Engineer: The target is an SH3 domain-containing protein from a Dehalococcoidia bacterium: MAQPAARFSPGESVVVAGTDSCLNIRAEANIEGQILDCLADGTVVTVLEGPQAQGNLNWWLIAAPEVNGWAAELYLAKR

The starting binder is a nanobody, numbered sequentially along its chain: EVQLLESGGGLVQAGDSLRLSCAASGRTRSLLAMGWFRQAPGKEREFVAAILIFLSRTYYADSVKGRFTISRDNAKNTVYLQMNSLKPEDTAIYYCAALGNPDGLGSTDSEDYNYWGQGTQVTVSS

Co-folded model of the target and the binder:
């Protein structure tokens, strides 16, 4: 049985892309998690951990200069 | 900049319990972990316990496993150290510490922690 390949690796730099406005950074890996910040397209972040599957989405713990938190994979792209 | 403020220290007898608190303020959204170190007279500062803010993982020094519990209030930037079955050997100044550098995530080495409280004295008499 093949396991799904993780899209990103810990320590990897990735970029916010394809949002309508900004990517919510949340305290928890789900759509009900408290929004801590919202990062514009083009923002580079560092992947810390993941993926965590919740609500038919993959979530990644990311680090940015002013905020850390969980972000949806859908709006993260390889640089 | 992050400030850490410990409270809850004191003098207790062997076998007693004590709960320490550490409140973080300032740029707390940059924090990845919070924890406790302690320093007894004539000894080097040693790791006690830590909690990873976003991953719900806890770490303990072997000397305190089963007796101490670290926890965090998700709504507050506050961590707690519940210390049960205290021994005279637990006598020390207890320091709250916080980590904001991703490179140190998961570390028990005091040099990897970026922010430190003033310390609170815990004294356990026989």
């Amino acid at each position: 049985m093949a396991q799904p390949a993780a899209r990103f690796s810990p320590g990897e730099s990735v970029v916010v892309a394809g949002t309508d406005s900004c990517l919510n950074i949340r305290a928890e890996a789900n759509i009900e998690g408290q929004i801590l910040d919202c990062l514009a397209d083009g923002t580079v972040v560092t992947v810390l951990e993941g993926p965590q599957a919740q609500g038919n989405l993959n979530w990644w713990l990311i680090a940015a200069p002013e905020v850390n938190g969980w972000a949806a994979e859908l709006y993260l792209a390889k640089r | 900049e992050v400030q850490l403020l410990e409270s809850g220290g004191g003098l207790v007898q062997a076998g007693d319990s004590l709960r320490l608190s550490c409140a973080a303020s300032g740029r707390t959204r940059s924090l990845l972990a919070m924890g406790w170190f302690r320093q007894a007279p004539g000894k080097e500062r040693e790791f006690v316990a830590a909690i990873l803010i976003f991953l719900s993982r806890t770490y303990y020094a072997d000397s305190v496993k089963g007796r101490f519990t670290i926890s965090r209030d998700n709504a507050k930037n506050t961590v707690y150290l519940q210390m049960n079955s205290l021994k005279p050997e637990d006598t020390a100044i207890y320091y709250c510490a916080a980590l904001g550098n991703p490179d140190g995530l998961g570390s028990t080495d005091s040099e990897d922690y970026n922010y430190w409280g003033q310390g609170t004295q815990v004294t356990v008499s026989s």

How does it sit?

Analyst: It has no reliable placement on the target. All structures here, and every gain, loss or tie, are computed rather than measured.

Engineer: What does R29E+L55T+R57H do to the binder's CDR1 and CDR2 loops?

Analyst: The old residues have no assignable contacts. The mutant is predicted to bind worse and is also unplaced, leaving the cause unclear. The start remains the working design.

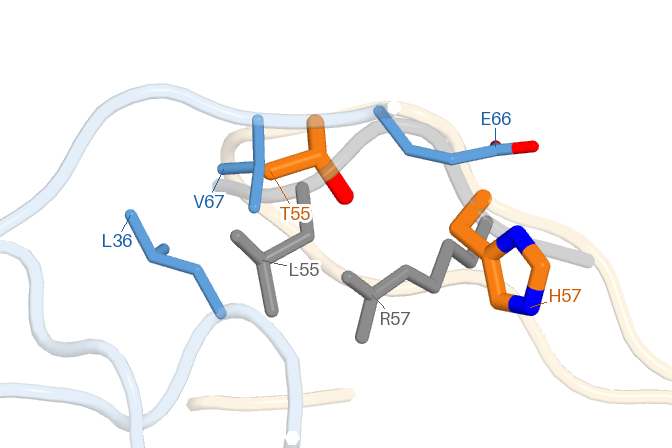
L55T+R57H near target Leu36, Glu66 and Val67, with the old binder overlaid on the new pose, old side chains gray, new ones orange and target residues blue. Each close-up shows one of several predicted models, with close polar atoms joined by dashes; the text goes by what most predictions agree on, which may be fewer bonds.

Engineer: And R29L+L105Y+N114D, in CDR1 and CDR3?

Analyst: From that same unplaced start, these swaps are predicted to boost binding, and all enter the working design. A pose emerges in which Leu29 hydrogen-bonds backbone to backbone with target Asn68. Tyr105 lies against target Leu48, Glu49 and Leu61 and hydrogen-bonds to Glu49, while Asp114 makes no lasting contact. Tyrosine plausibly suits two greasy leucines beside a carboxylate, though this mutant cannot apportion credit.

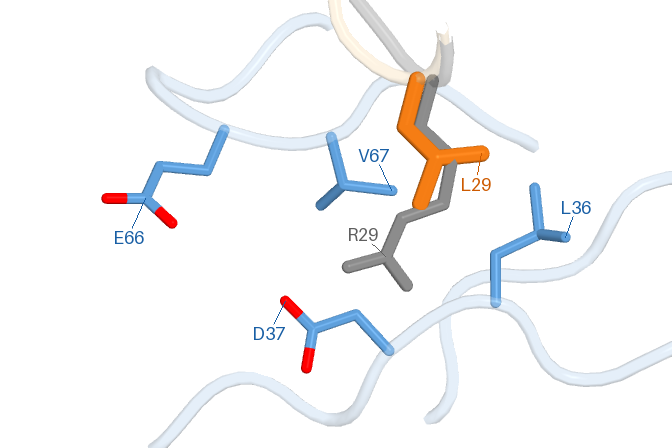
R29L beside target Leu36, Asp37, Glu66 and Val67.

Engineer: What about S30T+Y105K?

Analyst: Ser30's backbone bonds to target Asn68, and Tyr105 covers that leucine patch. Predicted binding is much worse, with no dependable pose. Lysine may replace the ring poorly, but threonine could contribute.

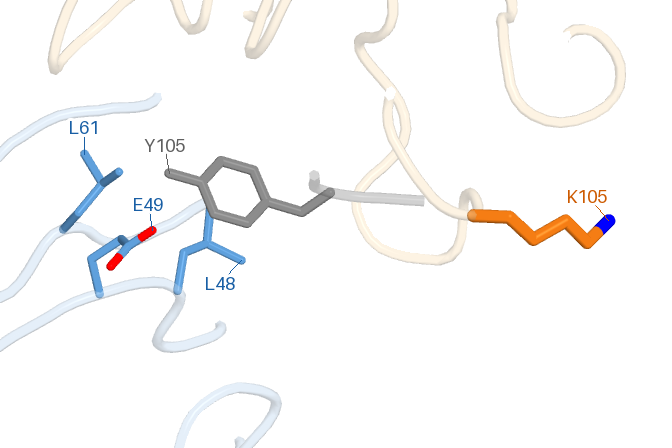
Y105K overlaid on the earlier pose, near target Leu48, Glu49 and Leu61.

Engineer: How does R57W fare?

Analyst: Arg57 forms a salt bridge with target Glu49. The swap is predicted to diminish binding sharply. Placement becomes uncertain, probably because tryptophan adds bulk and removes the complementary charge.

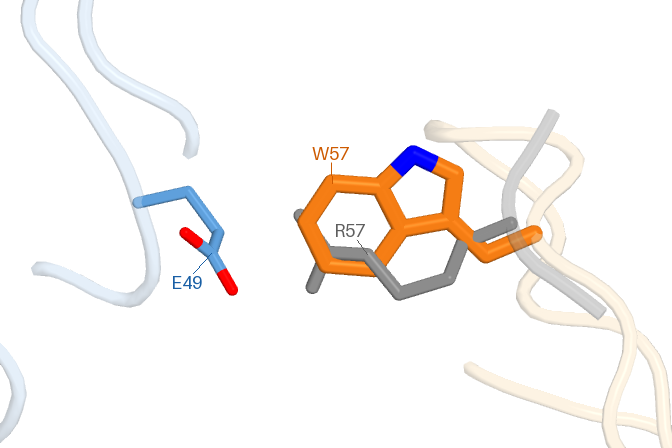
R57W beside target Glu49.

Engineer: And F54Y+Y105I?

Analyst: Phe54, in CDR2, rests on target Leu36, Leu61, Asn68 and Gly69, sharing Leu61 with binder Tyr105. This mutant is predicted to bind far worse and lacks a clear pose. Disturbing either aromatic contact could be responsible.

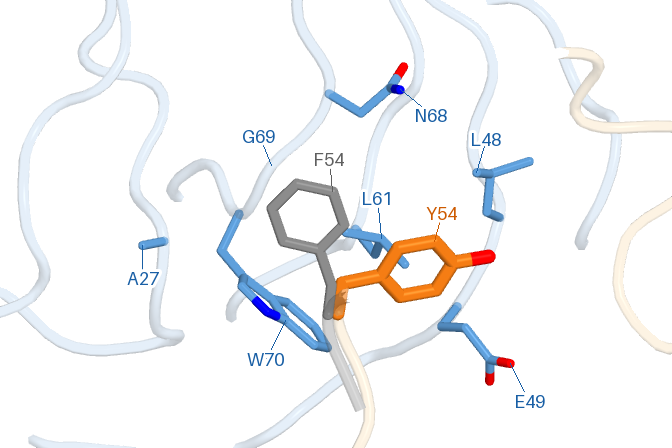
F54Y overlaid on the earlier pose, with target Ala27, Leu61, Asn68, Gly69 and Trp70.

Engineer: What happens with L29R+L55V+Y105L?

Analyst: Leu29 pairs with target Asn68, Leu55 touches target Glu49 and Trp70, and Tyr105 occupies its patch. Together the swaps are predicted to diminish binding. Arg29 keeps the backbone pairing, meets target Val67 and bonds to target Leu36's backbone. However, Val55 touches only Trp70 and Leu105 has no steady partner, losses that seem to outweigh the gains.

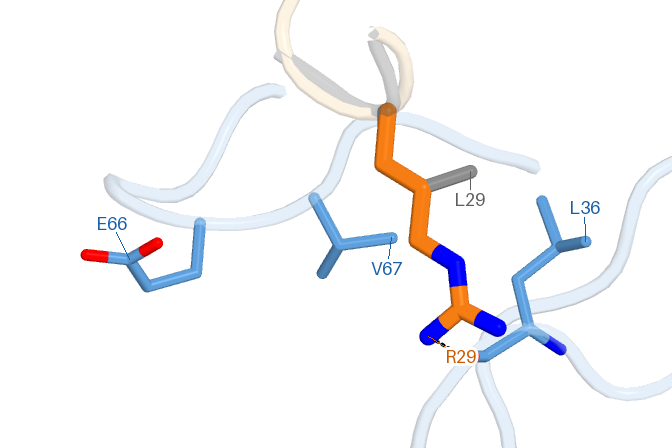
L29R near target Leu36, Glu66 and Val67.

Engineer: What does L31I do?

Analyst: Leu31 hydrogen-bonds through its backbone to target Asn68. The mutant is predicted to bind worse. Ile31 only grazes Asn68, although binder Leu29 gains contact with target Leu36. Branching nearer the backbone may shift the loop out of bonding position.

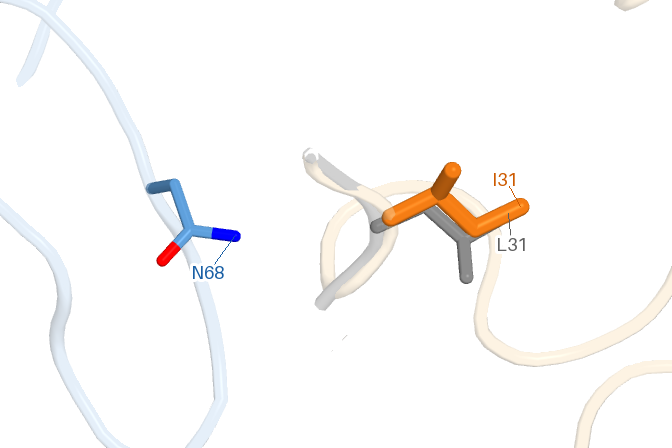
L31I beside target Asn68.

Engineer: And R27S+L32N, also in CDR1?

Analyst: Arg27 brushes target Pro65 and Glu66, while Leu32 sits against target Leu48 and Asn68. The pair is predicted to diminish binding greatly, and no trustworthy pose remains. Losing Leu32's hydrophobic contact is a plausible cause, though it is not isolated.

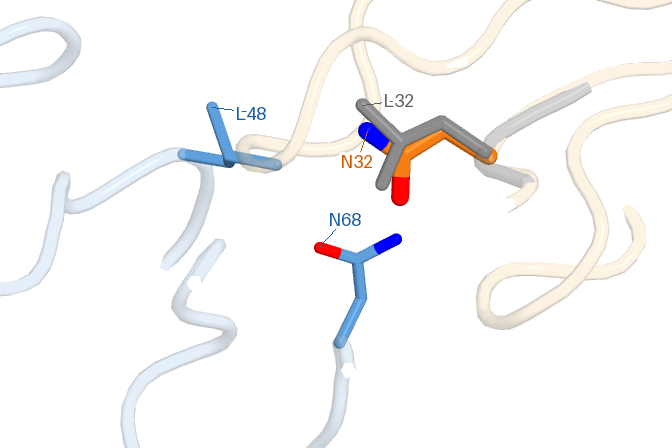
L32N overlaid on the earlier pose, near target Leu48 and Asn68.

Engineer: Leu55 touches target Glu49 and Trp70. What about L55Y?

Analyst: That mutant is predicted to bind much worse and cannot be placed reliably. The space beside Trp70 may accommodate a large ring poorly.

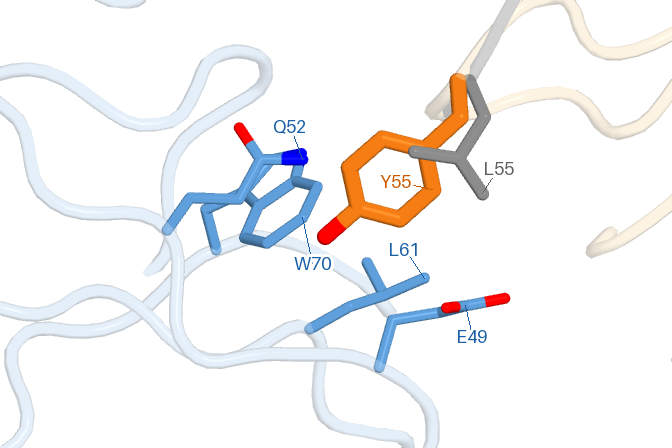
L55Y overlaid on the earlier pose, near target Glu49, Gln52, Leu61 and Trp70.

Engineer: How does S30R+G100T fare?

Analyst: Ser30 offers its backbone bond to target Asn68, and Gly100, in CDR3, has no steady partner. The pair is predicted to boost binding greatly and joins the working design. Arg30 keeps the bond and leans on target Glu66, while Thr100 stays unengaged. Binder Leu29 gains target Leu36, though it and Leu31 each lose a backbone bond to Asn68. A positive side chain near glutamate may help, but so might threonine stiffening CDR3.

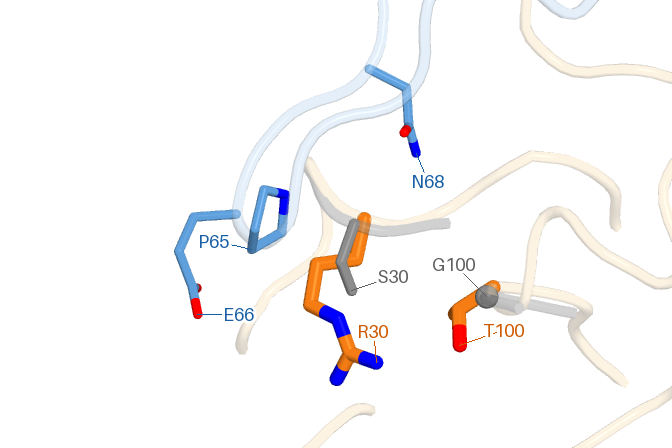
S30R+G100T with target Pro65, Glu66 and Asn68.

Engineer: And L55F+Y105I?

Analyst: Both old residues touch target Glu49, with Leu55 beside Trp70 and Tyr105 on the leucine patch. Binding is predicted to be far worse. Phe55 adds target Leu61, but Ile105 disengages and binder Arg57 loses its salt bridge. Binder Pro102 trades target Ala63 for Leu48, and Arg30 reaches target Val67 and Ala64's backbone. These additions apparently cannot repay the losses around Glu49.

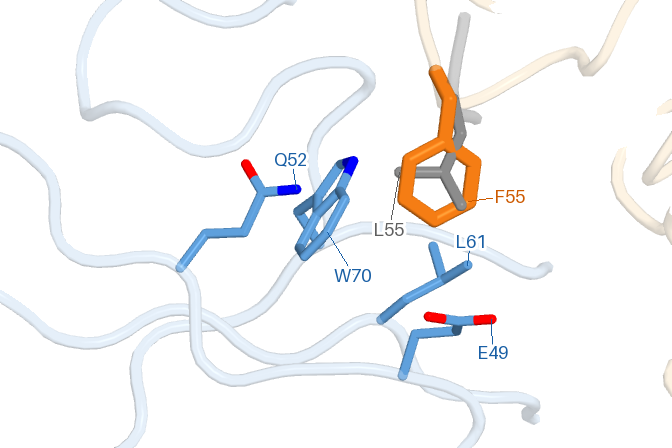
L55F near target Glu49, Gln52, Leu61 and Trp70.

Engineer: Tyr105 meets target Leu48, Glu49 and Leu61. What does Y105L do alone?

Analyst: It is predicted to diminish binding severely. Leu105 holds none of those contacts, although binder Leu55 picks up Leu61 and binder Pro102 picks up Leu48. Hydrophobicity seems insufficient without tyrosine's reach and hydroxyl.

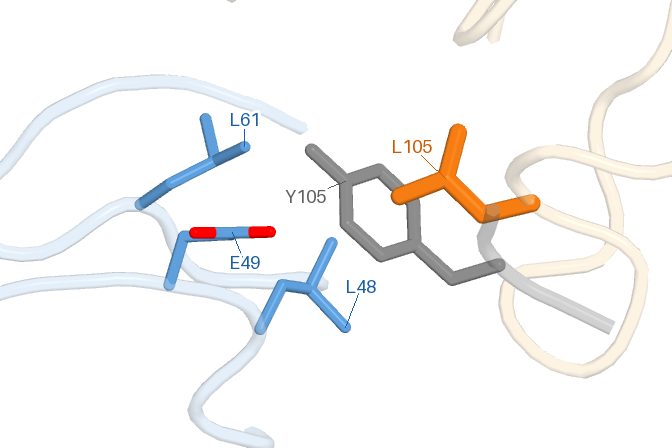
Y105L beside target Leu48, Glu49 and Leu61.

Engineer: And Y105G, at that same patch?

Analyst: The mutant is predicted to bind far worse, with no settled pose. Glycine presumably leaves the patch bare and loosens the loop.

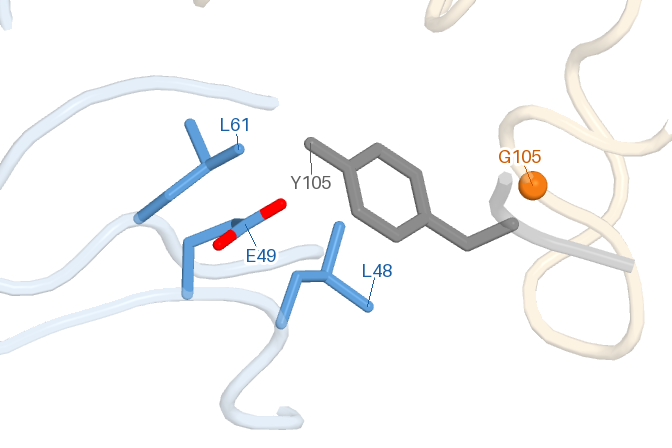
Y105G overlaid on the earlier pose, near target Leu48, Glu49 and Leu61.

Engineer: What about F54Y by itself?

Analyst: Phe54 now nestles among target Ala27, Leu36, Leu61, Asn68 and Gly69, and its backbone bonds to target Trp70. The swap is predicted to diminish binding steeply. Tyr54 bonds to Asn68's backbone, and binder Leu29 regains a bond to Asn68, but position 54 loses Ala27, Leu36 and the Trp70 bond. The hydroxyl probably displaces the ring from a snug, largely nonpolar pocket.

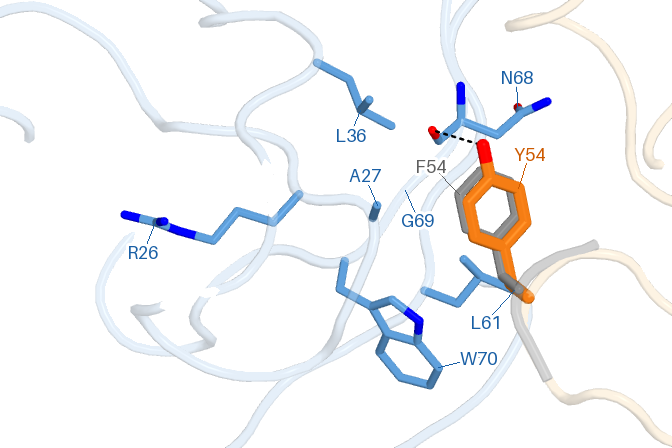
F54Y among target Ala27, Leu36, Leu61, Asn68, Gly69 and Trp70.

Engineer: And L55V by itself?

Analyst: Leu55 still lies against target Glu49 and Trp70. This mutant is predicted to bind better and becomes the working design. Val55 keeps both partners, so the contacts don't explain the gain, though a compact side chain may fit more easily.

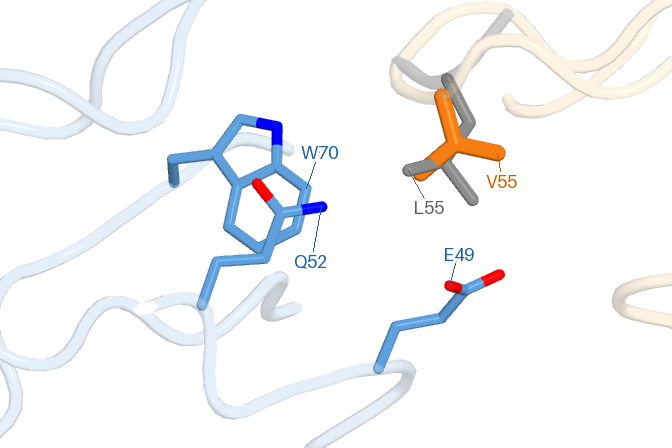
L55V near target Glu49, Gln52 and Trp70.

Engineer: What happens with L29F+V55A?

Analyst: Leu29 touches target Leu36 and Val67 while pairing with Asn68, and Val55 meets target Glu49 and Trp70. The mutant is predicted to bind much worse, and its placement is unclear. Phenylalanine may crowd its site, alanine may underfill the other, or both.

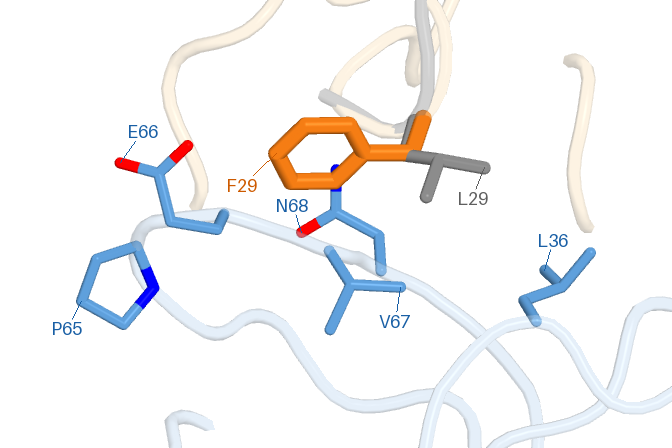
L29F overlaid on the earlier pose, near target Leu36, Val67 and Asn68.

Engineer: How does R27S fare alone?

Analyst: Arg27 now forms a salt bridge with target Glu66. Predicted binding is essentially unchanged, and the working design keeps arginine. Ser27 makes no lasting contact, suggesting that this bridge contributes little.

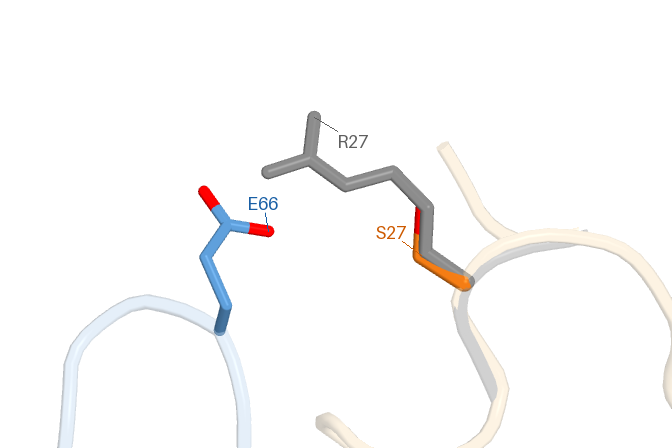
R27S beside target Glu66.

Engineer: Which design comes out best overall?

Analyst: The one carrying R29L+S30R+L55V+G100T+L105Y+N114D, which has a confidently modelled interface and is predicted to bind far better than the start: EVQLLESGGGLVQAGDSLRLSCAASGRTLRLLAMGWFRQAPGKEREFVAAILIFVSRTYYADSVKGRFTISRDNAKNTVYLQMNSLKPEDTAIYYCAALTNPDGYGSTDSEDYDYWGQGTQVTVSS

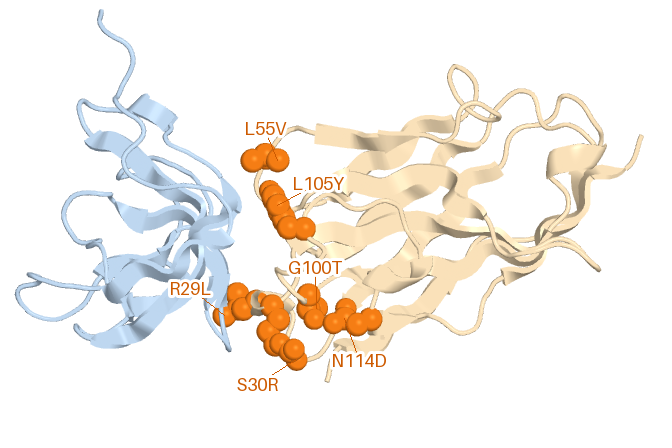
The whole final complex, with the target pale blue, the binder pale orange and side chains that differ from the start as orange spheres.

Engineer: So what does this target want from a binder?

Analyst: The predictions favor two aromatic anchors on its strands: binder Phe54 in the pocket lined by target Ala27, Leu36 and Leu61, and binder Tyr105 across target Leu48 and Leu61, bonding to Glu49. They also favor compact Val55 beside target Trp70, and positive Arg57 opposite Glu49.

In the preferred CDR1, the backbones of Leu29 and Arg30 bond to target Asn68, while their side chains cover target Leu36, Val67 and Glu66. Binder Leu32 and Pro102 add nonpolar contact with target Leu48 and Ala63. The separate worth of those four side chains, and of binder Thr100 and Asp114, is unresolved, while binder position 27 tolerates serine.

On the binder, the predictions argue against tyrosine at 54, large rings at 55, tryptophan at 57, isoleucine at 31, and trading Tyr105 for a nonaromatic residue.